Researcher: An arginine in one of the target's loops meets our starting binder twice, through a salt bridge and a backbone hydrogen bond. The target is an invasion associated locus B family protein from an unclassified Caulobacter, and the binder is an 80-residue minibinder.

Target sequence: MIALAVLLALAAQSAPAGGWTWSLYDNPSQVALALEVPDTDQLEAVFQCAPRSGQVKLTLYKLTGEGGTAELSSETATTTAPLADRKDLLVVTLPVGDPVFLSLVRSGKLSVKSAAGTAAVTPPTDKLQHLARRCGS

Starting binder: MDIDLRIRINGKEWVDVDSDDFDSSTEKILFQIMKELNGNLDLIDGKEVDVDIEEDEKYRYYKFNVDGKTRFLKAKKLKQ

Here is the predicted structure of the unmutated complex.
């Protein structure tokens, strides 16, 4: 994003109307895979890590962190994880080697359940694999 | 985020990242800023980021100072 947003007259390439898109931001100090509406400030989910940290953080903006824990379920694994102490969003951190995360990377399917509700998270596996390699290497 | 940062929106109170007052709307604003900075945390780690936000019927405009430079970004608003 550049201050040259005036160049939006060059026909900003947005996803289909109302289209939520997973965008990969691969940078030296942070890698992020975000569910957003392109060219807008709408954001529903972010996977992010510091490269080589061995950990990945998932933030969900449509659930709250009330209840203190979340159940994360993928196709072949389930885990319970503590939530960060945040009031109006859900933040959970997993090691990249966690069976739930490994299953998510292969399948692209994750269910997150907290006291506030349940959300499905379905990132594209190619972009998530890229992020996972960066987080672990 | 694993950074030491304070952020202020439109002249309101300074908010520490990961404090109780760092809410989801503030985190979304920080995410937009990080996209403009290409994820370069070194530019903001240990700093204070002062953000002015204006909007019209179609767009939200962000102005902030980082690394001695004034930066701008513009995001399209979605209908409800």
């Amino acid at each position: 994003m550049i201050a040259l947003a005036v160049l939006l007259a060059l026909a900003a390439q947005s996803a289909p109307a109302g289209g939520w898109t997973w965008s990969l931001y691969d940078n030296p100090s942070q890698v992020a895979l975000a569910l957003e509406v392109p060219d807008t400030d709408q954001l529903e989910a972010v996977f992010q890590c510091a490269p080589r940290s061995g950990q990945v953080k998932l933030t969900l903006y449509k659930l709250t962190g009330e209840g203190g824990t979340a159940e994360l379920s993928s196709e072949t694994a389930t885990t319970t994880a503590p939530l960060a102490d945040r009031k109006d969003l859900l933040v959970v951190t997993l090691p990249v080697g966690d069976p739930v995360f490994l299953s998510l990377v292969r399948s692209g399917k994750l269910s997150v359940k907290s006291a506030a509700g349940t959300a499905a998270v379905t990132p594209p596996t190619d972009k998530l694999q890229h992020l996972a390699r960066r987080c672990g290497s | 985020m694993d950074i030491d940062l304070r952020i202020r929106i439109n002249g309101k109170e300074w908010v520490d990242v990961d404090s109780d007052d760092f809410d989801s709307s503030t985190e979304k604003i920080l995410f937009q800023i990080m996209k403009e900075l290409n994820g370069n945390l070194d530019l903001i780690d240990g700093k204070e980021v002062d953000v002015d936000i204006e909007e019209d019927e179609k767009y939200r405009y962000y102005k902030f100072n980082v690394d001695g430079k004034t930066r701008f970004l513009k995001a399209k608003k979605l209908k409800q």

Modeller: That is the target's Arg86. The site also includes a strand surface around Tyr25 and an acidic loop around Asp41. Nothing here is measured in a lab: structures and outcomes alike are computed. Every mutation is in the binder, and each variant is compared with the working design, the best so far.

Researcher: Binder Asn40 only grazes target Ser29. Does asparagine 40 to leucine weaken binding?

Modeller: Yes, it is predicted to, and no reliable pose emerges. A greasy side chain may suit this loop poorly.

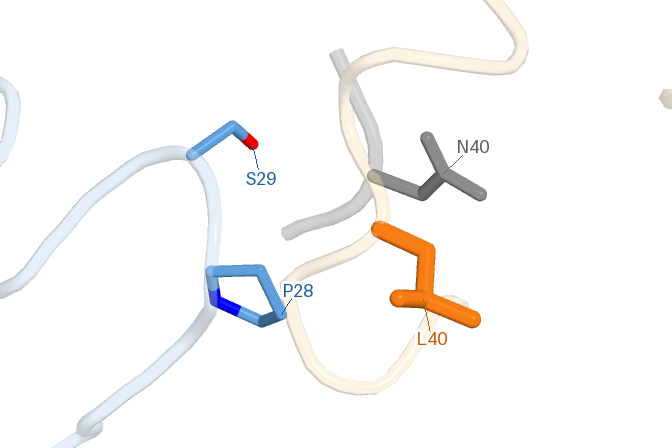
Asparagine 40 to leucine near target Pro28 and Ser29, with the old side chain gray, the new orange and target residues blue. Here and below, any dashes link polar atoms that lie close in one sampled model; only those that persist from model to model count as bonds in the text.

Researcher: Binder Lys35, in the first helix, lies against target Tyr25 and forms a salt bridge with Glu36. I'm curious whether lysine 35 to arginine holds the target more firmly.

Modeller: No, less firmly, as modelled. Arginine keeps both contacts and bonds to the target's Thr40 backbone, but the pose shifts, breaking backbone hydrogen bonds to target Asn27 and Ser29. The larger head group probably fits awkwardly.

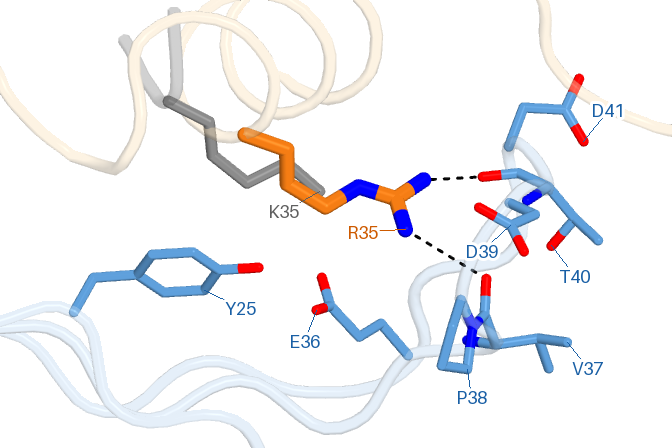
Lysine 35 to arginine, with target Tyr25 and Glu36 through Asp41.

Researcher: Binder Leu41 rests on target Ser29 and shares a backbone hydrogen bond with it. Tell me what leucine 41 to asparagine does to affinity.

Modeller: It lowers predicted affinity, leaving the placement uncertain. Leucine's nonpolar bulk may hold this loop in shape.

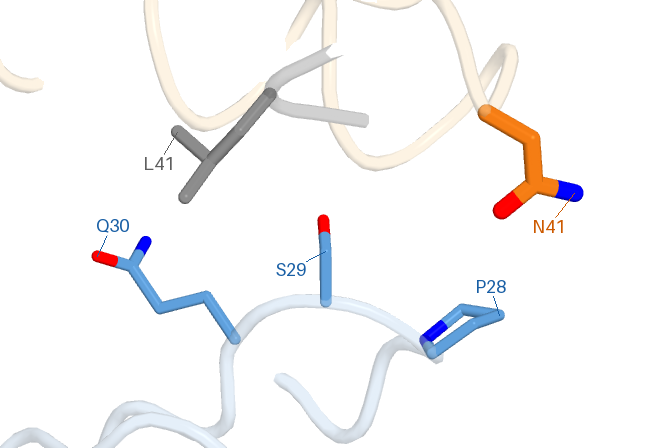
Leucine 41 to asparagine, overlaid on the earlier pose, with target Pro28, Ser29 and Gln30.

Researcher: Binder Ser24 hydrogen-bonds to target Asp88 through backbone and side chain, and touches Leu89. How does serine 24 to proline affect the thermodynamic favourability of binding?

Modeller: Computed favourability goes down. Proline touches both residues but has neither a hydroxyl nor a backbone NH to donate, which likely explains the loss.

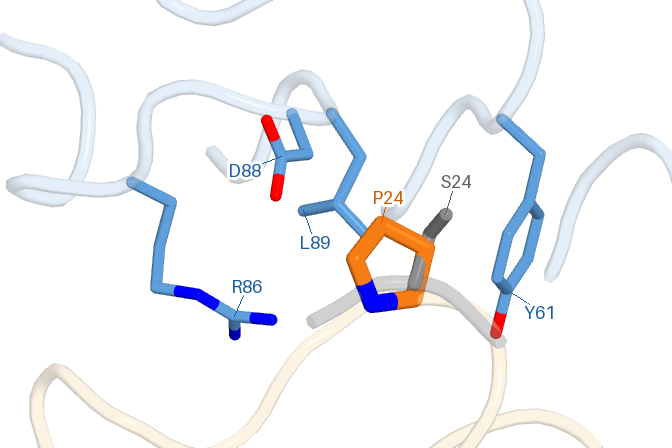
Serine 24 to proline, with target Tyr61, Arg86, Asp88 and Leu89.

Researcher: Back to binder Asn40, which brushes target Ser29. Does asparagine 40 to aspartate weaken binding?

Modeller: No, it strengthens predicted binding, and Asp40 joins the working design. It still only brushes Ser29, so contacts don't explain the gain. Given the leucine result, a small polar residue may suit the loop's shape.

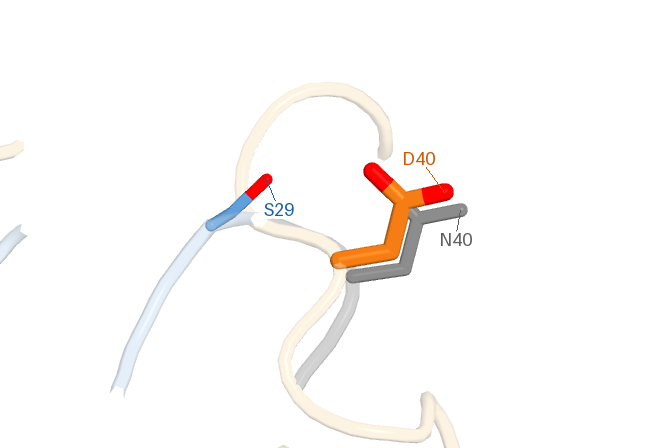
Asparagine 40 to aspartate beside target Ser29.

Researcher: Binder Asp20 sits near target Asp85, another negative charge. Does aspartate 20 to lysine leave the target more firmly bound?

Modeller: Yes, more firmly in the prediction, so Lys20 is carried forward. It forms a salt bridge with Asp85 and leans on target Lys87, while binder Ser19 gains a backbone hydrogen bond to target Arg86. Relief of charge repulsion is a likely cause.

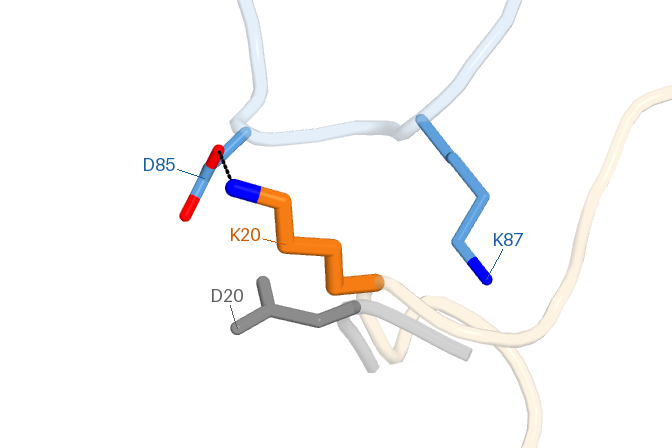
Aspartate 20 to lysine, with target Asp85 and Lys87.

Researcher: In the working design, binder Asp18 forms a salt bridge with target Arg86. What does aspartate 18 to lysine do to affinity?

Modeller: Predicted affinity is about unchanged, so Asp18 stays. The lysine finds no lasting partner, and binder Ser19 loses its bond to Arg86. This salt bridge seems dispensable.

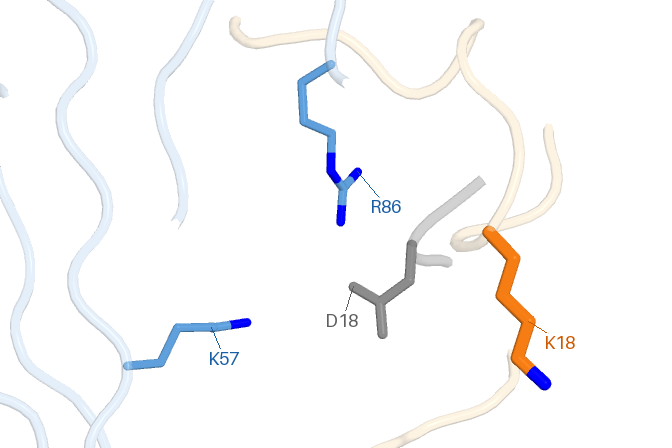
Aspartate 18 to lysine, with target Lys57 and Arg86.

Researcher: Binder Ala75, on a strand, sits against target Thr40 and Asp41. How does alanine 75 to asparagine affect favourability?

Modeller: It is essentially unaffected in the model, and alanine stays. Asparagine touches target Asp39 and Thr40 instead, apparently trading one contact for a comparable one.

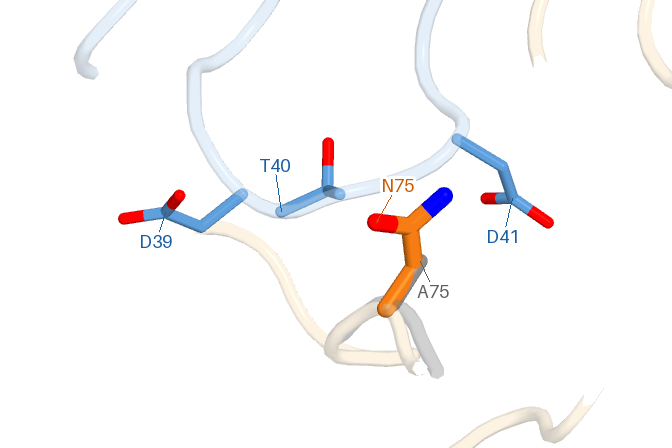
Alanine 75 to asparagine, with target Asp39, Thr40 and Asp41.

Researcher: Take binder Lys35 again, between target Tyr25 and Glu36. Does lysine 35 to isoleucine weaken binding?

Modeller: Yes, the prediction is weaker. Isoleucine still meets Tyr25 but cannot pair with Glu36. Since arginine also fell short, the position seems to need both lysine's charge and its slim shape.

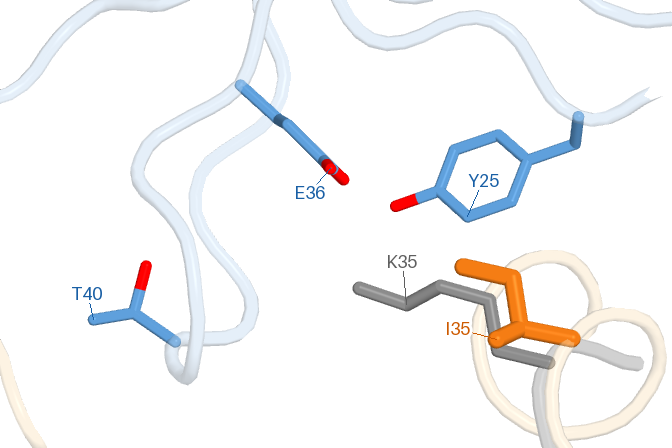
Lysine 35 to isoleucine, with target Tyr25, Glu36 and Thr40.

Researcher: Binder Gln32 hydrogen-bonds to the target's Thr40 backbone and rests on Asp41. I'd appreciate your insight on whether glutamine 32 to arginine gives a firmer hold.

Modeller: No, the modelled hold is looser. Arginine keeps the hydrogen bond but leaves Asp41, and binder Asp21 loses a salt bridge to target Lys87. The longer side chain may disturb the fit; a nearby acid does not guarantee an ion pair.

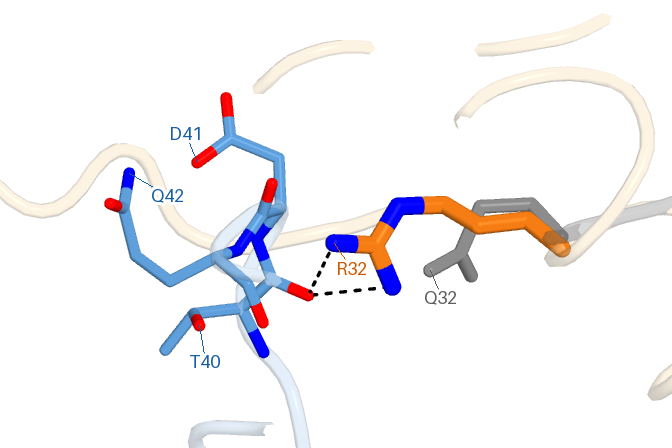
Glutamine 32 to arginine, with target Thr40, Asp41 and Gln42.

Researcher: Tell me what lysine 35 to methionine does to affinity, given that lysine's contacts with target Tyr25 and Glu36.

Modeller: It lowers predicted affinity sharply. Methionine keeps the Tyr25 contact without the Glu36 salt bridge, and binder Lys20 and Asp21 lose their bridges to target Asp85 and Lys87. A slim shape without the charge appears insufficient.

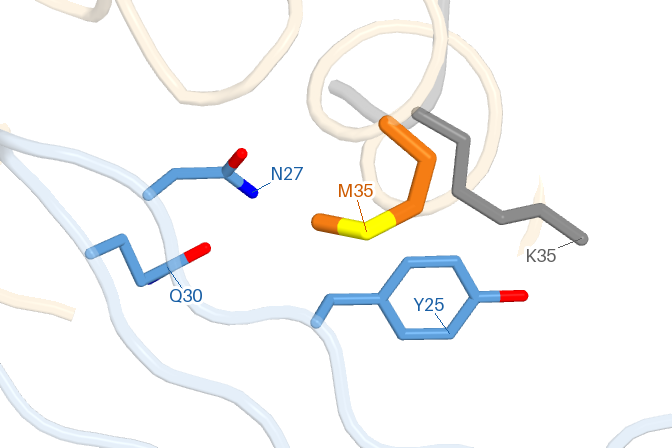
Lysine 35 to methionine, the old binder overlaid on the new pose, with target Tyr25, Asn27 and Gln30.

Researcher: Binder Phe22 shares a backbone hydrogen bond with target Arg86. How does favourability respond to phenylalanine 22 to tyrosine?

Modeller: It drops steeply in the prediction. Tyrosine keeps that bond and lies against Arg86, though binder Ser19 loses its own. These contacts don't explain so large a fall; perhaps the added hydroxyl is hard to accommodate.

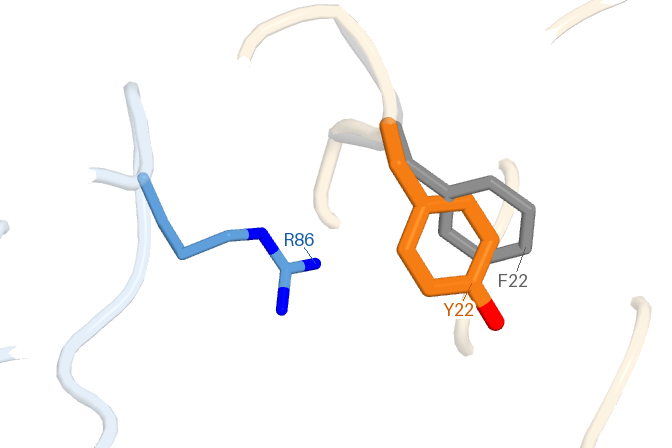
Phenylalanine 22 to tyrosine beside target Arg86.

Researcher: Binder Lys20 pairs with target Asp85 and touches Lys87. Does lysine 20 to isoleucine weaken binding?

Modeller: No, predicted binding looks unaffected, and lysine stays. Isoleucine keeps only the Lys87 contact. That suggests the earlier gain came mainly from removing aspartate, with the salt bridge adding little.

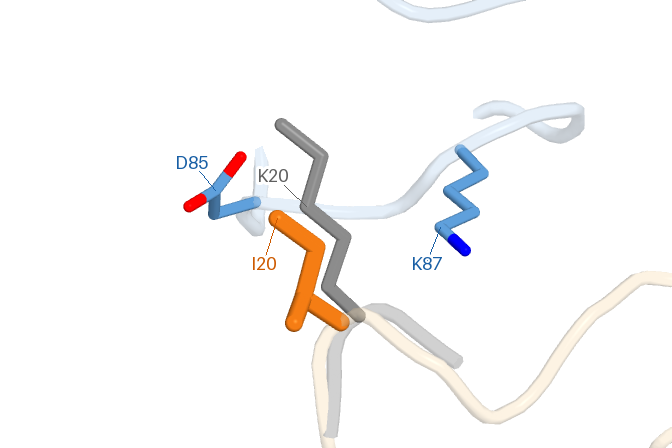
Lysine 20 to isoleucine, with target Asp85 and Lys87.

Researcher: Binder Glu27 touches target Tyr61, Arg86 and Leu89, forming a salt bridge with the arginine. Is the target held more firmly after glutamate 27 to tyrosine?

Modeller: No, less firmly, as computed. Tyrosine touches the same residues and hydrogen-bonds to Arg86, but the salt bridge goes, and binder Asp18 and Phe22 lose their links to that arginine. A neutral ring probably positions it less well than a carboxylate.

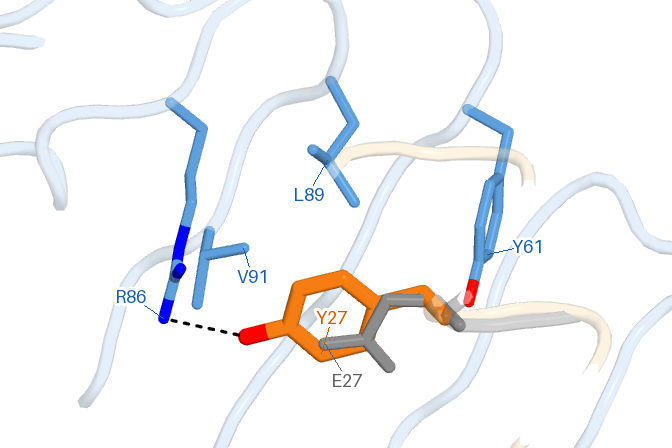
Glutamate 27 to tyrosine, with target Tyr61, Arg86, Leu89 and Val91.

Researcher: Return to binder Asp18 and its salt bridge with target Arg86. What does aspartate 18 to tyrosine do to affinity?

Modeller: Predicted affinity falls a long way. Tyrosine makes no stable target contact, and binder Ser19 loses its bond to Arg86. Lysine had the same losses without the penalty, so contacts don't explain it. The ring might unsettle the binder's loop.

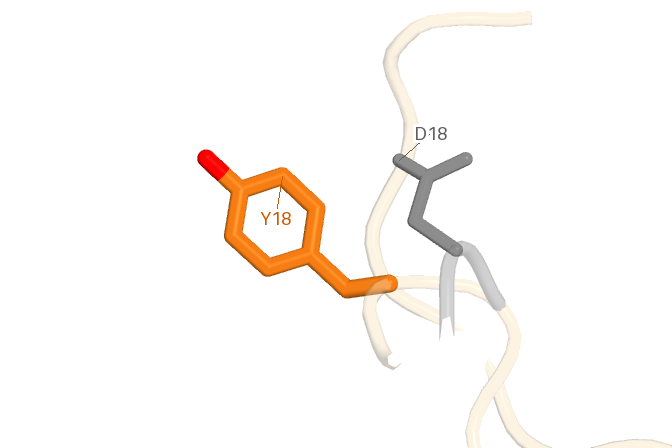
Aspartate 18 to tyrosine, the old binder overlaid on the new pose, with no target residue near enough to draw.

Researcher: Binder Asn38 now only skims target Asn27. How is favourability affected by asparagine 38 to lysine?

Modeller: The computed result is about the same, so asparagine stays. Lys38 makes a backbone hydrogen bond to Asn27, but asparagine did too in the starting design, so the side chain probably matters little.

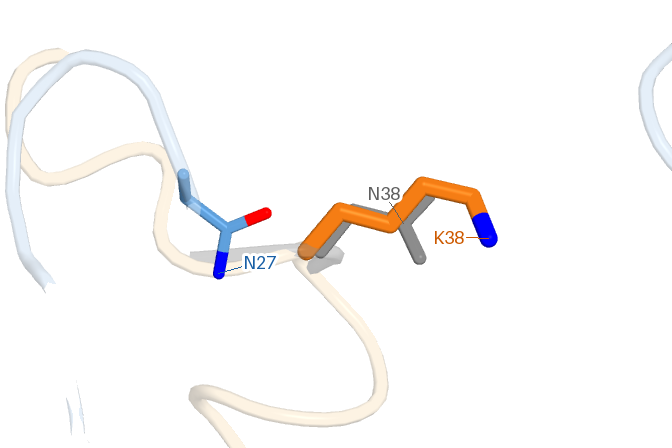
Asparagine 38 to lysine beside target Asn27.

Researcher: Binder Lys77 has no consistent contact with the target. Does lysine 77 to threonine weaken binding?

Modeller: No, modelled binding looks unaffected, and lysine stays. Threonine just reaches target Asp41, probably too lightly to matter.

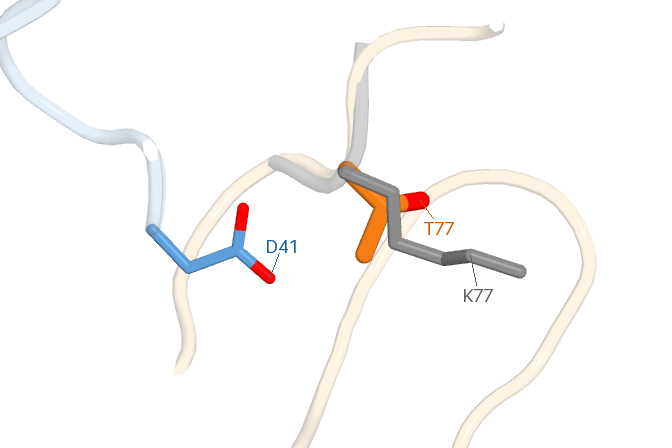
Lysine 77 to threonine near target Asp41.

Researcher: At that same unengaged position, does lysine 77 to glutamine bind the target more firmly?

Modeller: No, about as firmly in the prediction, so it isn't adopted. Glutamine finds no regular partner either, although binder Leu78 gains contact with target Val37 and Thr40. Position 77 seems peripheral.

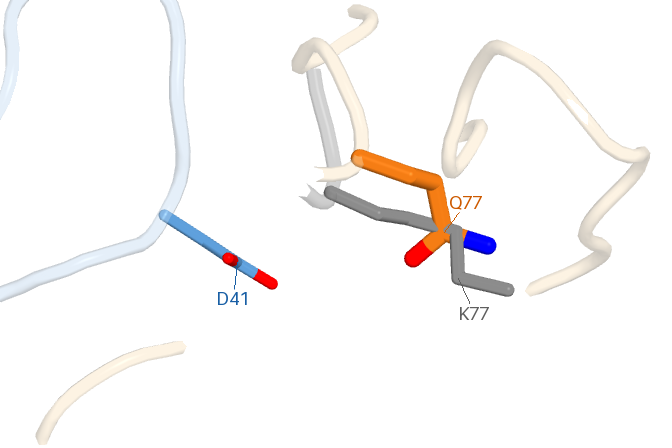
Lysine 77 to glutamine near target Asp41.

Researcher: Binder Lys28, in the first helix, lies against target Leu43 and Tyr61. Tell me what lysine 28 to threonine does to affinity.

Modeller: It raises predicted affinity, and Thr28 is kept. Threonine touches target Asp41 instead. Binder Ser24 now meets target Tyr61 and Leu89, and binder Tyr62 reaches Asp41, although binder Ser19 and Gln32 lose hydrogen bonds. The shorter side chain may let the helix settle better.

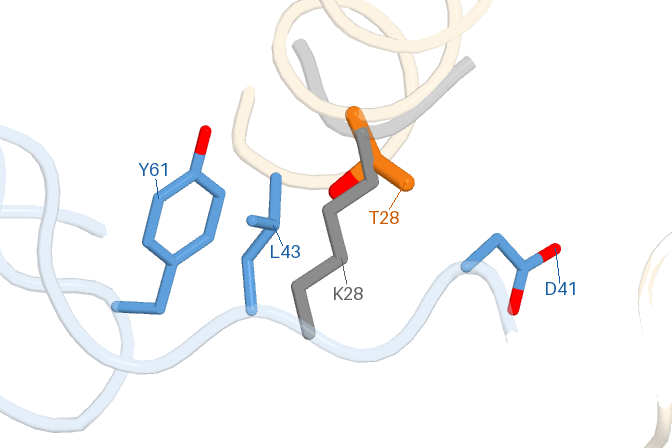
Lysine 28 to threonine, with target Asp41, Leu43 and Tyr61.

Researcher: Which design is best overall?

Modeller: The one combining asparagine 40 to aspartate, aspartate 20 to lysine and lysine 28 to threonine. It is predicted to bind far better than the start, with a confidently modelled interface.

Final binder: MDIDLRIRINGKEWVDVDSKDFDSSTETILFQIMKELNGDLDLIDGKEVDVDIEEDEKYRYYKFNVDGKTRFLKAKKLKQ

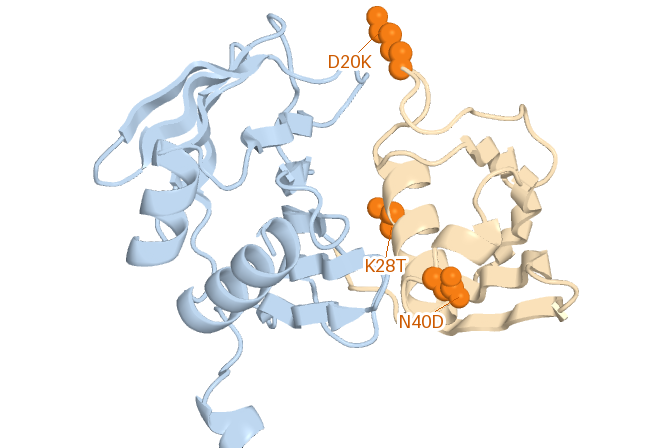
The final complex, with the target pale blue, the binder pale orange and side chains differing from the start as orange spheres.

Researcher: So what does this target want from a binder?

Modeller: The predictions favor a helix presenting Ser24 to donate hydrogen bonds to target Asp88, Glu27 to pair with target Arg86, and Lys35 to span target Tyr25 and Glu36. They prefer threonine to lysine at 28, and glutamine to arginine at 32. Binder Phe31 covers target Tyr25, Ala32, Ala34, Leu43 and Val46, suggesting a need for a large hydrophobic residue, though no variant tests it. Likewise untested are binder Arg60 and Tyr62, which engage target Asp41, and the backbone pairing of binder Lys76 with target Asp39.

In the binder's loops, the predictions favor Phe22, Asp40, Leu41 and a non-acidic residue at 20, facing target Asp85. Positions 38, 75 and 77 tolerate the polar replacements tried. They argue against tyrosine at 18, 22 or 27, proline at 24, leucine at 40, asparagine at 41, and arginine or a nonpolar residue at 35.